# Supplementary Note: Sequence Variants of a Nanobody Against the Protease Prp

The target is Prp, the ribosomal processing cysteine protease, from Clostridia; the sequence shown may be one domain of it. Prp trims the N-terminal extension from ribosomal protein L27. The binder is a nanobody of 116 residues. Both chains are numbered sequentially from their first residue, not by an antibody scheme.

Target sequence: MTRITLFRSRSHAIGFEAEGHTGYAEEGSDIVCAAISALTQGAVIGLKEVIGLEIALDISDGYMYCMLPKKISAAQQHDAELILNTMAASIASLAETNGDYIKLTDREV

Starting binder sequence: EVQLVESGGGLVQAGGSLGLSCSASGLISEDSIMGWYRQAPGKQREFVARIYSFGITRYADTVKGRFTISRDNAKNTVYLQMNSLKPEDTAVYYCSSNEFGDDSYWGQGTLVTVSS

Folding the sequences together gives this model.
Amino acid sequence: MTRITLFRSRSHAIGFEAEGHTGYAEEGSDIVCAAISALTQGAVIGLKEVIGLEIALDISDGYMYCMLPKKISAAQQHDAELILNTMAASIASLAETNGDYIKLTDREV
Amino acid sequence: EVQLVESGGGLVQAGGSLGLSCSASGLISEDSIMGWYRQAPGKQREFVARIYSFGITRYADTVKGRFTISRDNAKNTVYLQMNSLKPEDTAVYYCSSNEFGDDSYWGQGTLVTVSS
């Protein structure tokens, strides 16, 4: 099971965390873990390298945490939300056909 | 530059409780990632707990339900409350801070000994 939490502030996406095991798994679970890794790392690259934000980032064994800095321009916030919401929508689409392996939730912070 | 100083270590009986503090000097934002790690003799340093923005926390499986990390941003202090201590919790406990980017800061450590 891979768990993704999208963090929101006043309904705006501001970050996420992802956690999951890499232990022995069915073939379907391995493919799902690879897809989630690509989507979450893609969002981090978009925020950090394409927009150029100094995001708060914690990547360790089976875990990823990502949070926008509090002081960003309105244009940066718009672009960051687009990236985060695209990531979340892509994960939700995967969950429609892989629901036993993916749990996506929102958390208002 | 940030300096971290741990305190509160000591000797405690198994089943007991102990609270650790880590005071930070220098510029620390409330968005900084703060954490606790520990190192037992002859072992590698291992993750214990981290605290993120908005009070989001994460724990190692071995300490979930027994340890609680918290933070007082006004005092630039992070805490680790350790309950139901076991002899295998004996280690030097280190405070850590990770600001934006790759920078990491570490304290000198505080020894916790849990006797059976």

The structures and effects described here are likely, but they are unverified predictions from a structural model, and nothing has been measured.

The site on the target combines strand residues with neighboring loops. Target D58 and K70 supply opposite charges, Y63 and Y65 offer aromatic surface, and F7, I14, M67 and V109 form a greasy patch. In the starting model, CDR1 of the binder places E30 and D31 in salt bridges with target K70, and I33 against Y65. CDR2 does most of the work. Its R50 and R58 form salt bridges with D58, and R58 also hydrogen-bonds to S60 and packs on Y63. Y52 hydrogen-bonds to D58 and rests on Y65, F54 sits on I14, M67 and V109, and I56 touches F7. From CDR3, F100 packs on E54.

Each variant below is compared with the parent sequence, meaning the best design so far.

## 1. Y52->F

The sequence containing Y52->F is predicted to bind the target more loosely, and the parent sequence stays in place. Y52 lies in CDR2, where it hydrogen-bonds to target D58 and packs on D58 and Y65. F52 keeps the packing and adds Y63, but the hydrogen bond is gone. The likely reason is the missing hydroxyl, which leaves a charged aspartate facing a purely nonpolar ring.

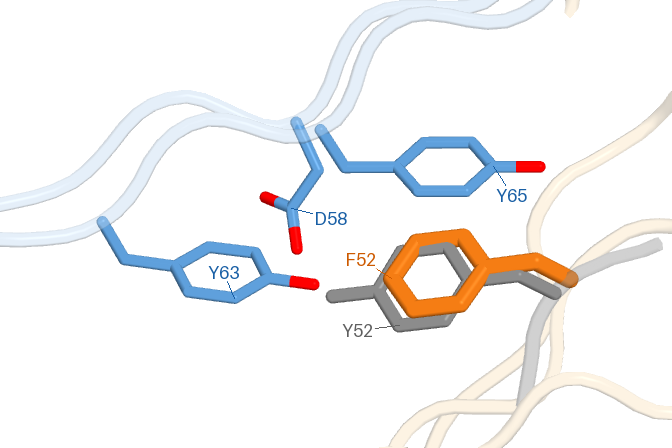
Close-up of Y52->F near target D58, Y63 and Y65, with the old side chain in gray, the new one in orange and the target's residues in blue. Dashes in these pictures mark polar contacts in a single prediction; the discussion ignores those that don't recur across predictions.

## 2. Y52->R + S53->W

Taken on its own, the pair Y52->R + S53->W appears to disfavor binding strongly in the model, so the parent sequence is kept. Y52 is the CDR2 tyrosine bonded to target D58; its neighbor S53 only grazes Y65 and M67. The model settles on no reliable placement for R52 or W53, so their contacts cannot be read. Arginine could in principle pair with D58, but it gives up the aromatic ring, and the tryptophan is far bulkier than serine. The pair does not show which mutation does the harm.

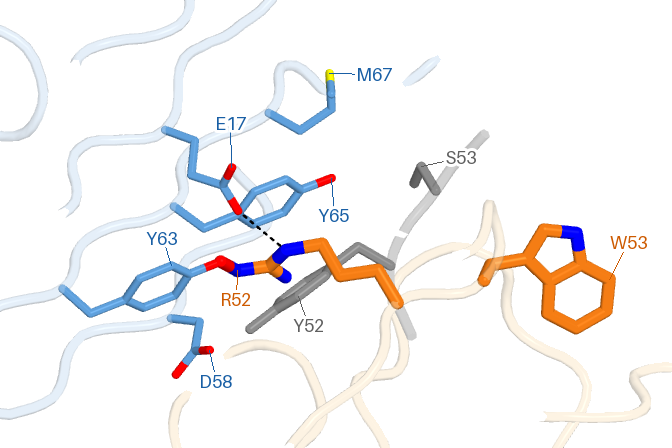
Close-up of Y52->R + S53->W, with target E17, D58, Y63, Y65 and M67.

## 3. F54->L

Engineered into the parent sequence, the F54->L mutation is predicted to loosen binding to the target by a large margin, and it is not carried forward. F54, in CDR2, covers target I14, M67 and V109. L54 still reaches M67 and V109 but loses I14. Elsewhere, I56 gains contact with Y65, while R58 loses both its salt bridge with D58 and its hydrogen bond to S60. Leucine is greasy too, so the probable shortfall is the smaller surface it offers in place of a flat aromatic ring.

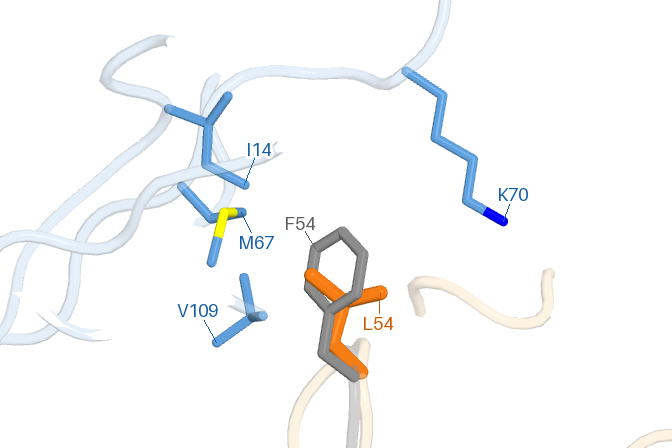
Close-up of F54->L beside target I14, M67, K70 and V109.

## 4. I56->L

If the binder undergoes I56->L, its complex with the target is expected to form less readily, and the parent sequence remains. I56 sits in CDR2 against target F7. L56 keeps that contact and adds V109, and I33 gains D58, while R58 loses its hydrogen bond to S60. The two side chains are equal in size and greasiness and differ only in branching. The contacts do not clearly account for the drop.

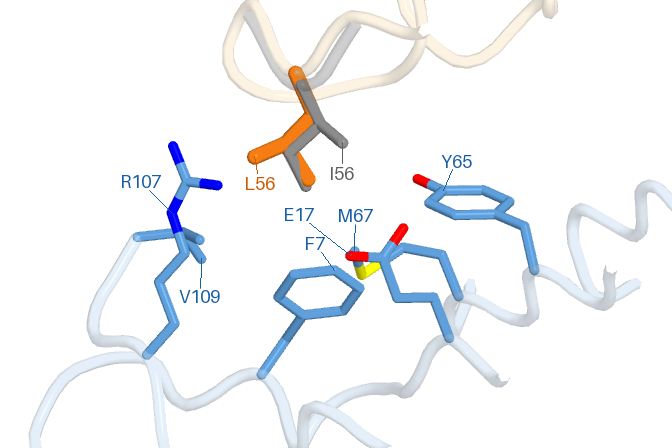
Close-up of I56->L, with target F7, E17, Y65, M67, R107 and V109.

## 5. Y52->M

In comparison to the parent sequence, the binder carrying Y52->M shows a large predicted loss of affinity for the target and is set aside. The tyrosine at this CDR2 position hydrogen-bonds to target D58 and stacks against Y65. No dependable position emerges for M52, so its new contacts are unknown. Methionine has neither a hydroxyl nor an aromatic ring, which plausibly costs both parts of the tyrosine's role.

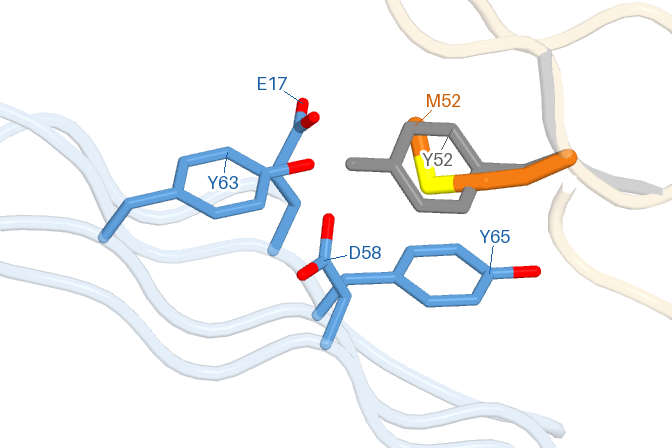
Close-up of Y52->M, with target E17, D58, Y63 and Y65.

## 6. S53->I + F54->L

The sequence containing S53->I + F54->L is predicted to bind the target much more loosely, leaving the parent sequence unchanged. S53 makes only faint contact with target Y65 and M67, whereas its CDR2 neighbor F54 packs on I14, M67 and V109. Neither new side chain is placed with confidence. F54->L alone is already predicted to be strongly harmful, so it may explain much of this result; what S53->I adds cannot be separated.

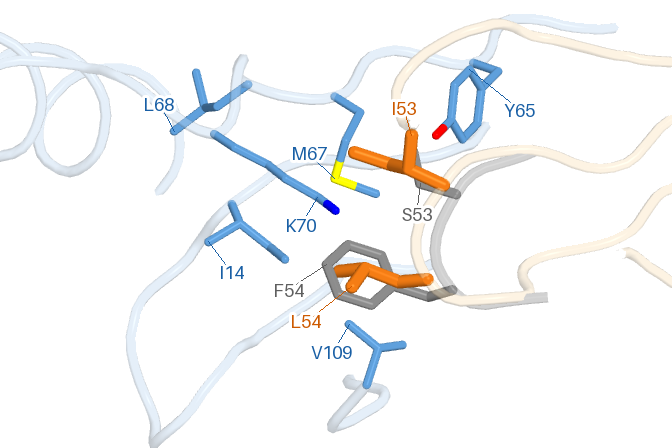
Close-up of S53->I + F54->L, with target I14, Y65, M67, L68, K70 and V109.

## 7. Y52->W

Taken on its own, Y52->W appears, in the model, to disfavor binding strongly, and the parent sequence stands. This CDR2 residue starts with a hydrogen bond to target D58 and packing on D58 and Y65. W52 is aromatic as well, but the model finds no trustworthy placement for it. Its larger ring system may simply not fit where tyrosine does.

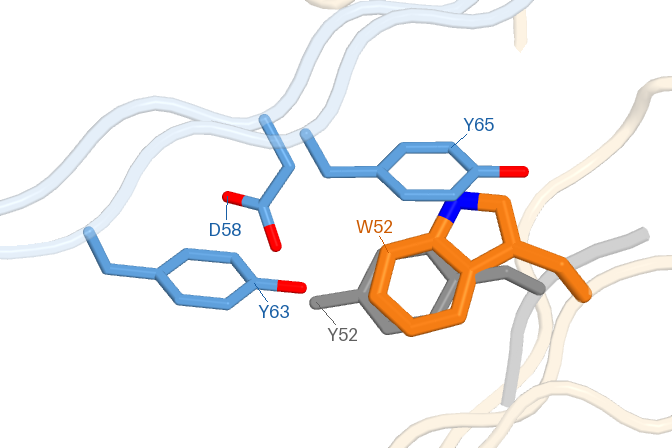
Close-up of Y52->W near target D58, Y63 and Y65.

## 8. E30->R

Engineered into the parent sequence, the E30->R mutation is predicted to loosen binding to the target, so it is not kept. E30 lies in CDR1 and forms a salt bridge with target K70. R30 puts a second positive charge close to that lysine, and R58 loses its salt bridge with D58 as well. Repulsion between like charges is the likely cause.

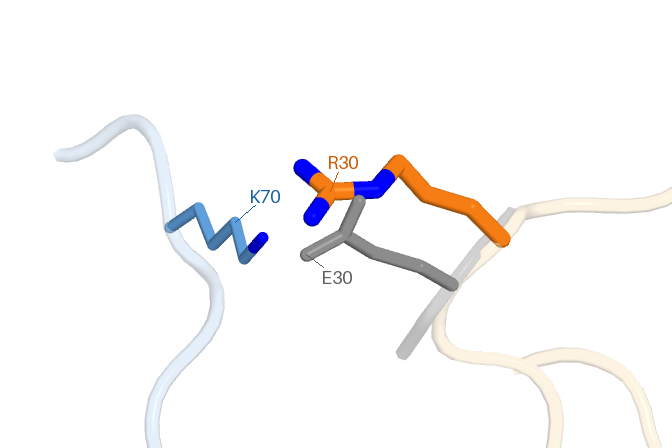
Close-up of E30->R beside target K70.

## 9. R50->I

If the binder undergoes R50->I, its complex with the target is expected to form more readily, and this variant becomes the parent sequence. R50, in CDR2, packs on target D58 and forms a salt bridge with it; I50 only grazes that residue. R58 also loses its hydrogen bond to S60, while E30 now packs on K70 and I33 on A56. A possible reason is that D58 still has Y52 and R58 as polar partners, so a second arginine may not repay the cost of stripping water from its charge.

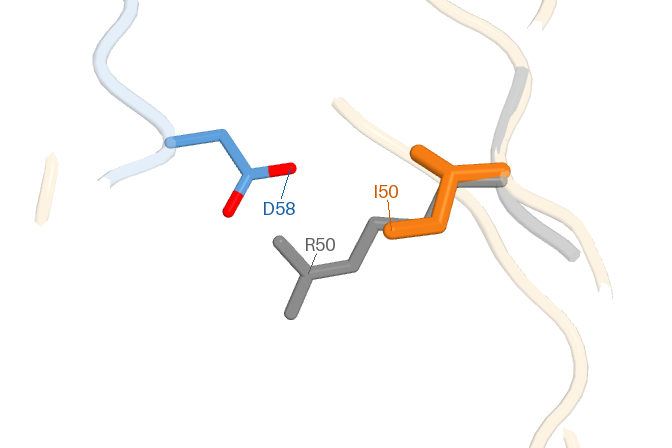
Close-up of R50->I beside target D58.

## 10. D102->R

In comparison to the parent sequence, the binder carrying D102->R shows a predicted loss of affinity for the target, and I50 is retained without it. D102 is a CDR3 residue with no steady contact. R102 forms a salt bridge with target E54, a sensible match of opposite charges. The contacts therefore do not explain the loss.

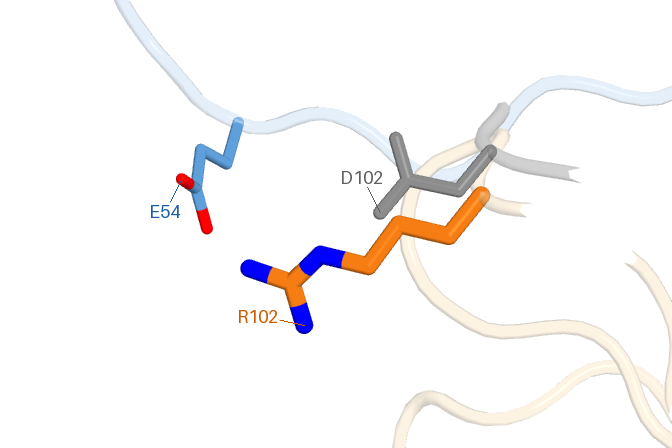
Close-up of D102->R beside target E54.

## 11. E30->D

The sequence containing E30->D is predicted to bind the target with about the same tightness, and the parent sequence is left as it is. In CDR1, E30 packs on target K70 and forms a salt bridge with it. D30 has the same charge on a shorter side chain and makes only slight contact with the lysine. This suggests that the salt bridge contributes little here, provided the charge is not reversed.

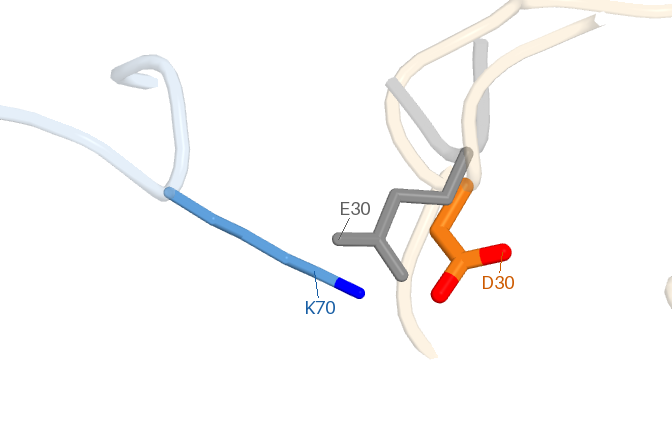
Close-up of E30->D beside target K70.

## 12. I33->Y + F54->Y

Taken on its own, the pair I33->Y + F54->Y appears to favor binding in the model, and both mutations enter the parent sequence. In CDR1, I33 packs on target A56 and Y65; Y33 instead hydrogen-bonds to the backbone of L57 and packs on L57 and D58. In CDR2, Y54 keeps every contact of F54, with I14, M67, K70 and V109. E30 loses its salt bridge with K70. The new hydrogen bond is a plausible source of the gain, but the two mutations are never tested apart.

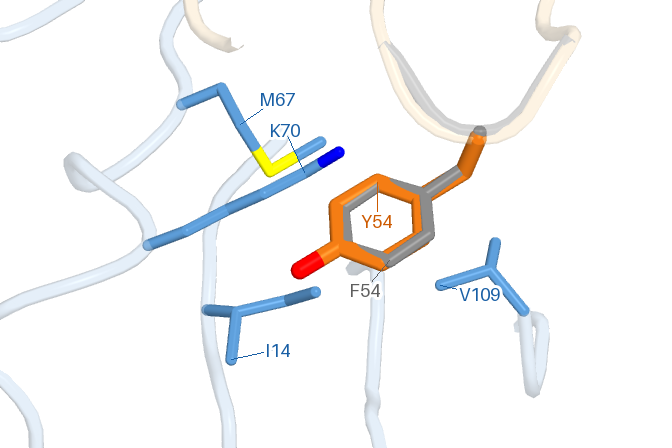
Close-up of the F54->Y part of the variant, with target I14, M67, K70 and V109.

## 13. Y52->W + I56->Y

Engineered into the parent sequence, the Y52->W + I56->Y pair is predicted to loosen binding to the target greatly, and neither mutation is kept. Y52 holds target D58 and Y65, and I56 packs on F7 and V109, both from CDR2. Neither replacement has a reliable modelled position. Y52->W alone is already predicted to be strongly harmful in the earlier parent, so the tryptophan may be enough to explain this; the effect of I56->Y remains unknown.

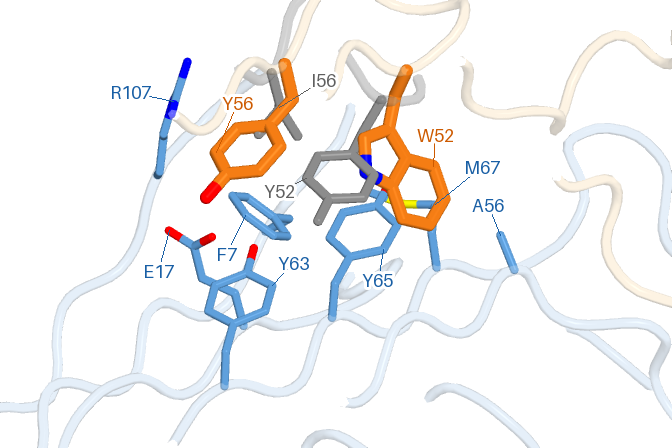
Close-up of Y52->W + I56->Y laid onto the earlier design's pose, with target F7, E17, A56, Y63, Y65, M67 and R107.

## 14. S104->P

If the binder undergoes S104->P, its complex with the target is expected to form more readily, and the mutation joins the parent sequence. Position 104 is in CDR3 and has no steady contact with the target before or after the change. Nearby, however, E99 now packs on target A56, and the backbones of E99 and G101 each hydrogen-bond to the backbone of L57. Proline restricts the backbone, so it may help hold the loop in a shape that suits these bonds.

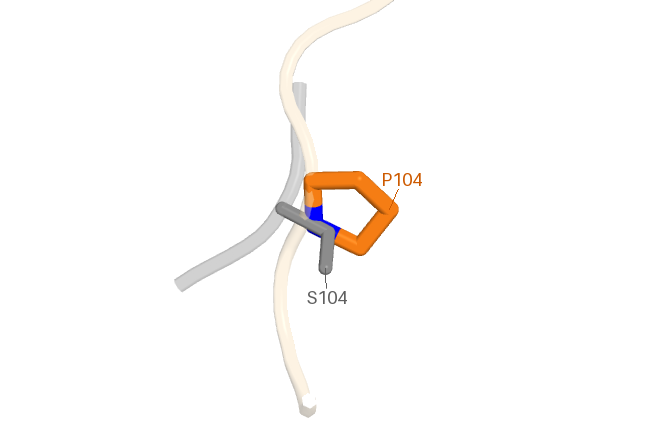
Close-up of S104->P, where no target residue is close enough to be drawn.

## 15. I50->R + F100->Y

In comparison to the parent sequence, the binder carrying I50->R + F100->Y shows a predicted loss of affinity for the target, and it is not adopted. R50 restores the CDR2 salt bridge with target D58, but R58 loses its own. In CDR3, Y100 keeps E54 and gives up I55, while E99 no longer packs on A56. The two arginines may be competing for one aspartate, though the share due to F100->Y cannot be isolated.

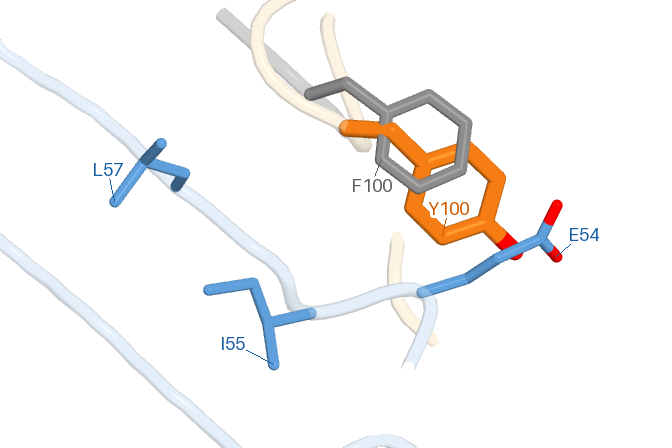
Close-up of the F100->Y part of the variant, with target E54, I55 and L57.

## 16. Y54->G + E99->K

The sequence containing Y54->G + E99->K is predicted to bind the target far more loosely, and the parent sequence is unchanged. Y54 covers target I14, M67, K70 and V109 from CDR2; G54 has no side chain and makes no steady contact. In CDR3, E99 loses its packing on A56 and its backbone bond to L57, and K99 only skims H12 and E81. The binder also adopts a different pose, so the loss cannot be assigned to either mutation.

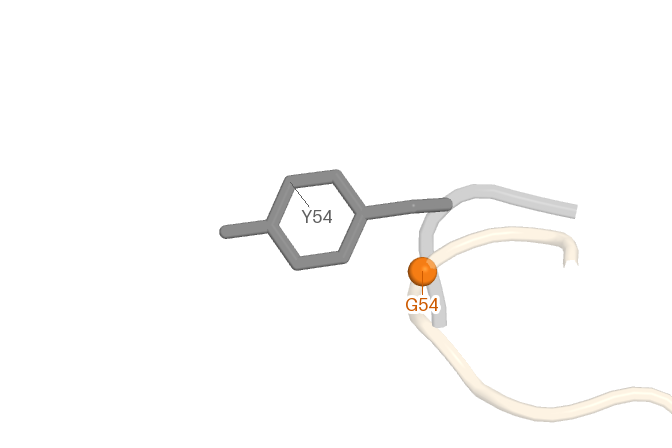
Close-up of Y54->G, with the old binder laid onto the new pose and no target residue close enough to be drawn.

## The final sequence

The best design overall is the S104->P variant, which carries R50->I, I33->Y, F54->Y and S104->P together. It is predicted to bind far better than the starting sequence, with a confidently modelled interface.

Final binder sequence: EVQLVESGGGLVQAGGSLGLSCSASGLISEDSYMGWYRQAPGKQREFVAIIYSYGITRYADTVKGRFTISRDNAKNTVYLQMNSLKPEDTAVYYCSSNEFGDDPYWGQGTLVTVSS

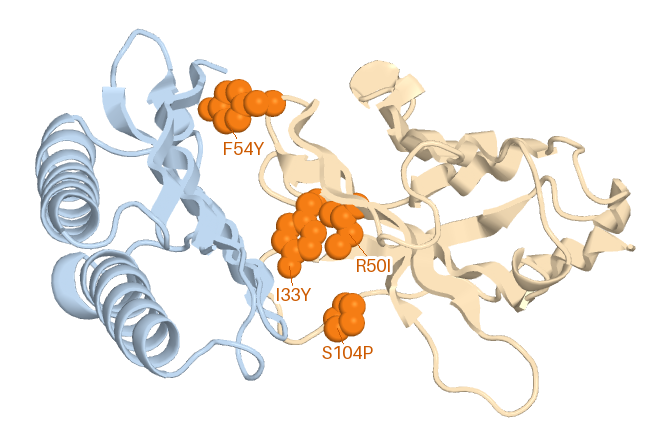
The whole final complex, with the target in pale blue, the binder in pale orange and the side chains that differ from the start as orange spheres.

## What this target wants from a binder

The predictions favor a CDR2-centered interface. Position 52 wants tyrosine: its ring packs on target Y65 and its hydroxyl suits D58, and phenylalanine, methionine and tryptophan are each predicted to be worse. Position 54 wants a large aromatic side chain over I14, M67 and V109. Leucine falls well short, and tyrosine is accepted, at least alongside Y33. At position 56, isoleucine is favored over leucine against F7 and V109.

D58 seems to need only one arginine. R58 is never varied itself, but the loss of its salt bridge accompanies several weaker variants. At position 50, isoleucine is preferred to arginine, with the reverse change seen only in a pair.

Around K70, position 30 tolerates either acid, while a positive charge is best avoided. Tyrosine at position 33 is promising for its hydrogen bond to the backbone of L57, although its benefit is not separated from that of Y54. In CDR3, the predictions favor proline at 104, together with backbone bonds from E99 and G101 to L57. Arginine at 102 is disfavored despite its salt bridge with E54, a reminder that an added contact does not guarantee a predicted gain.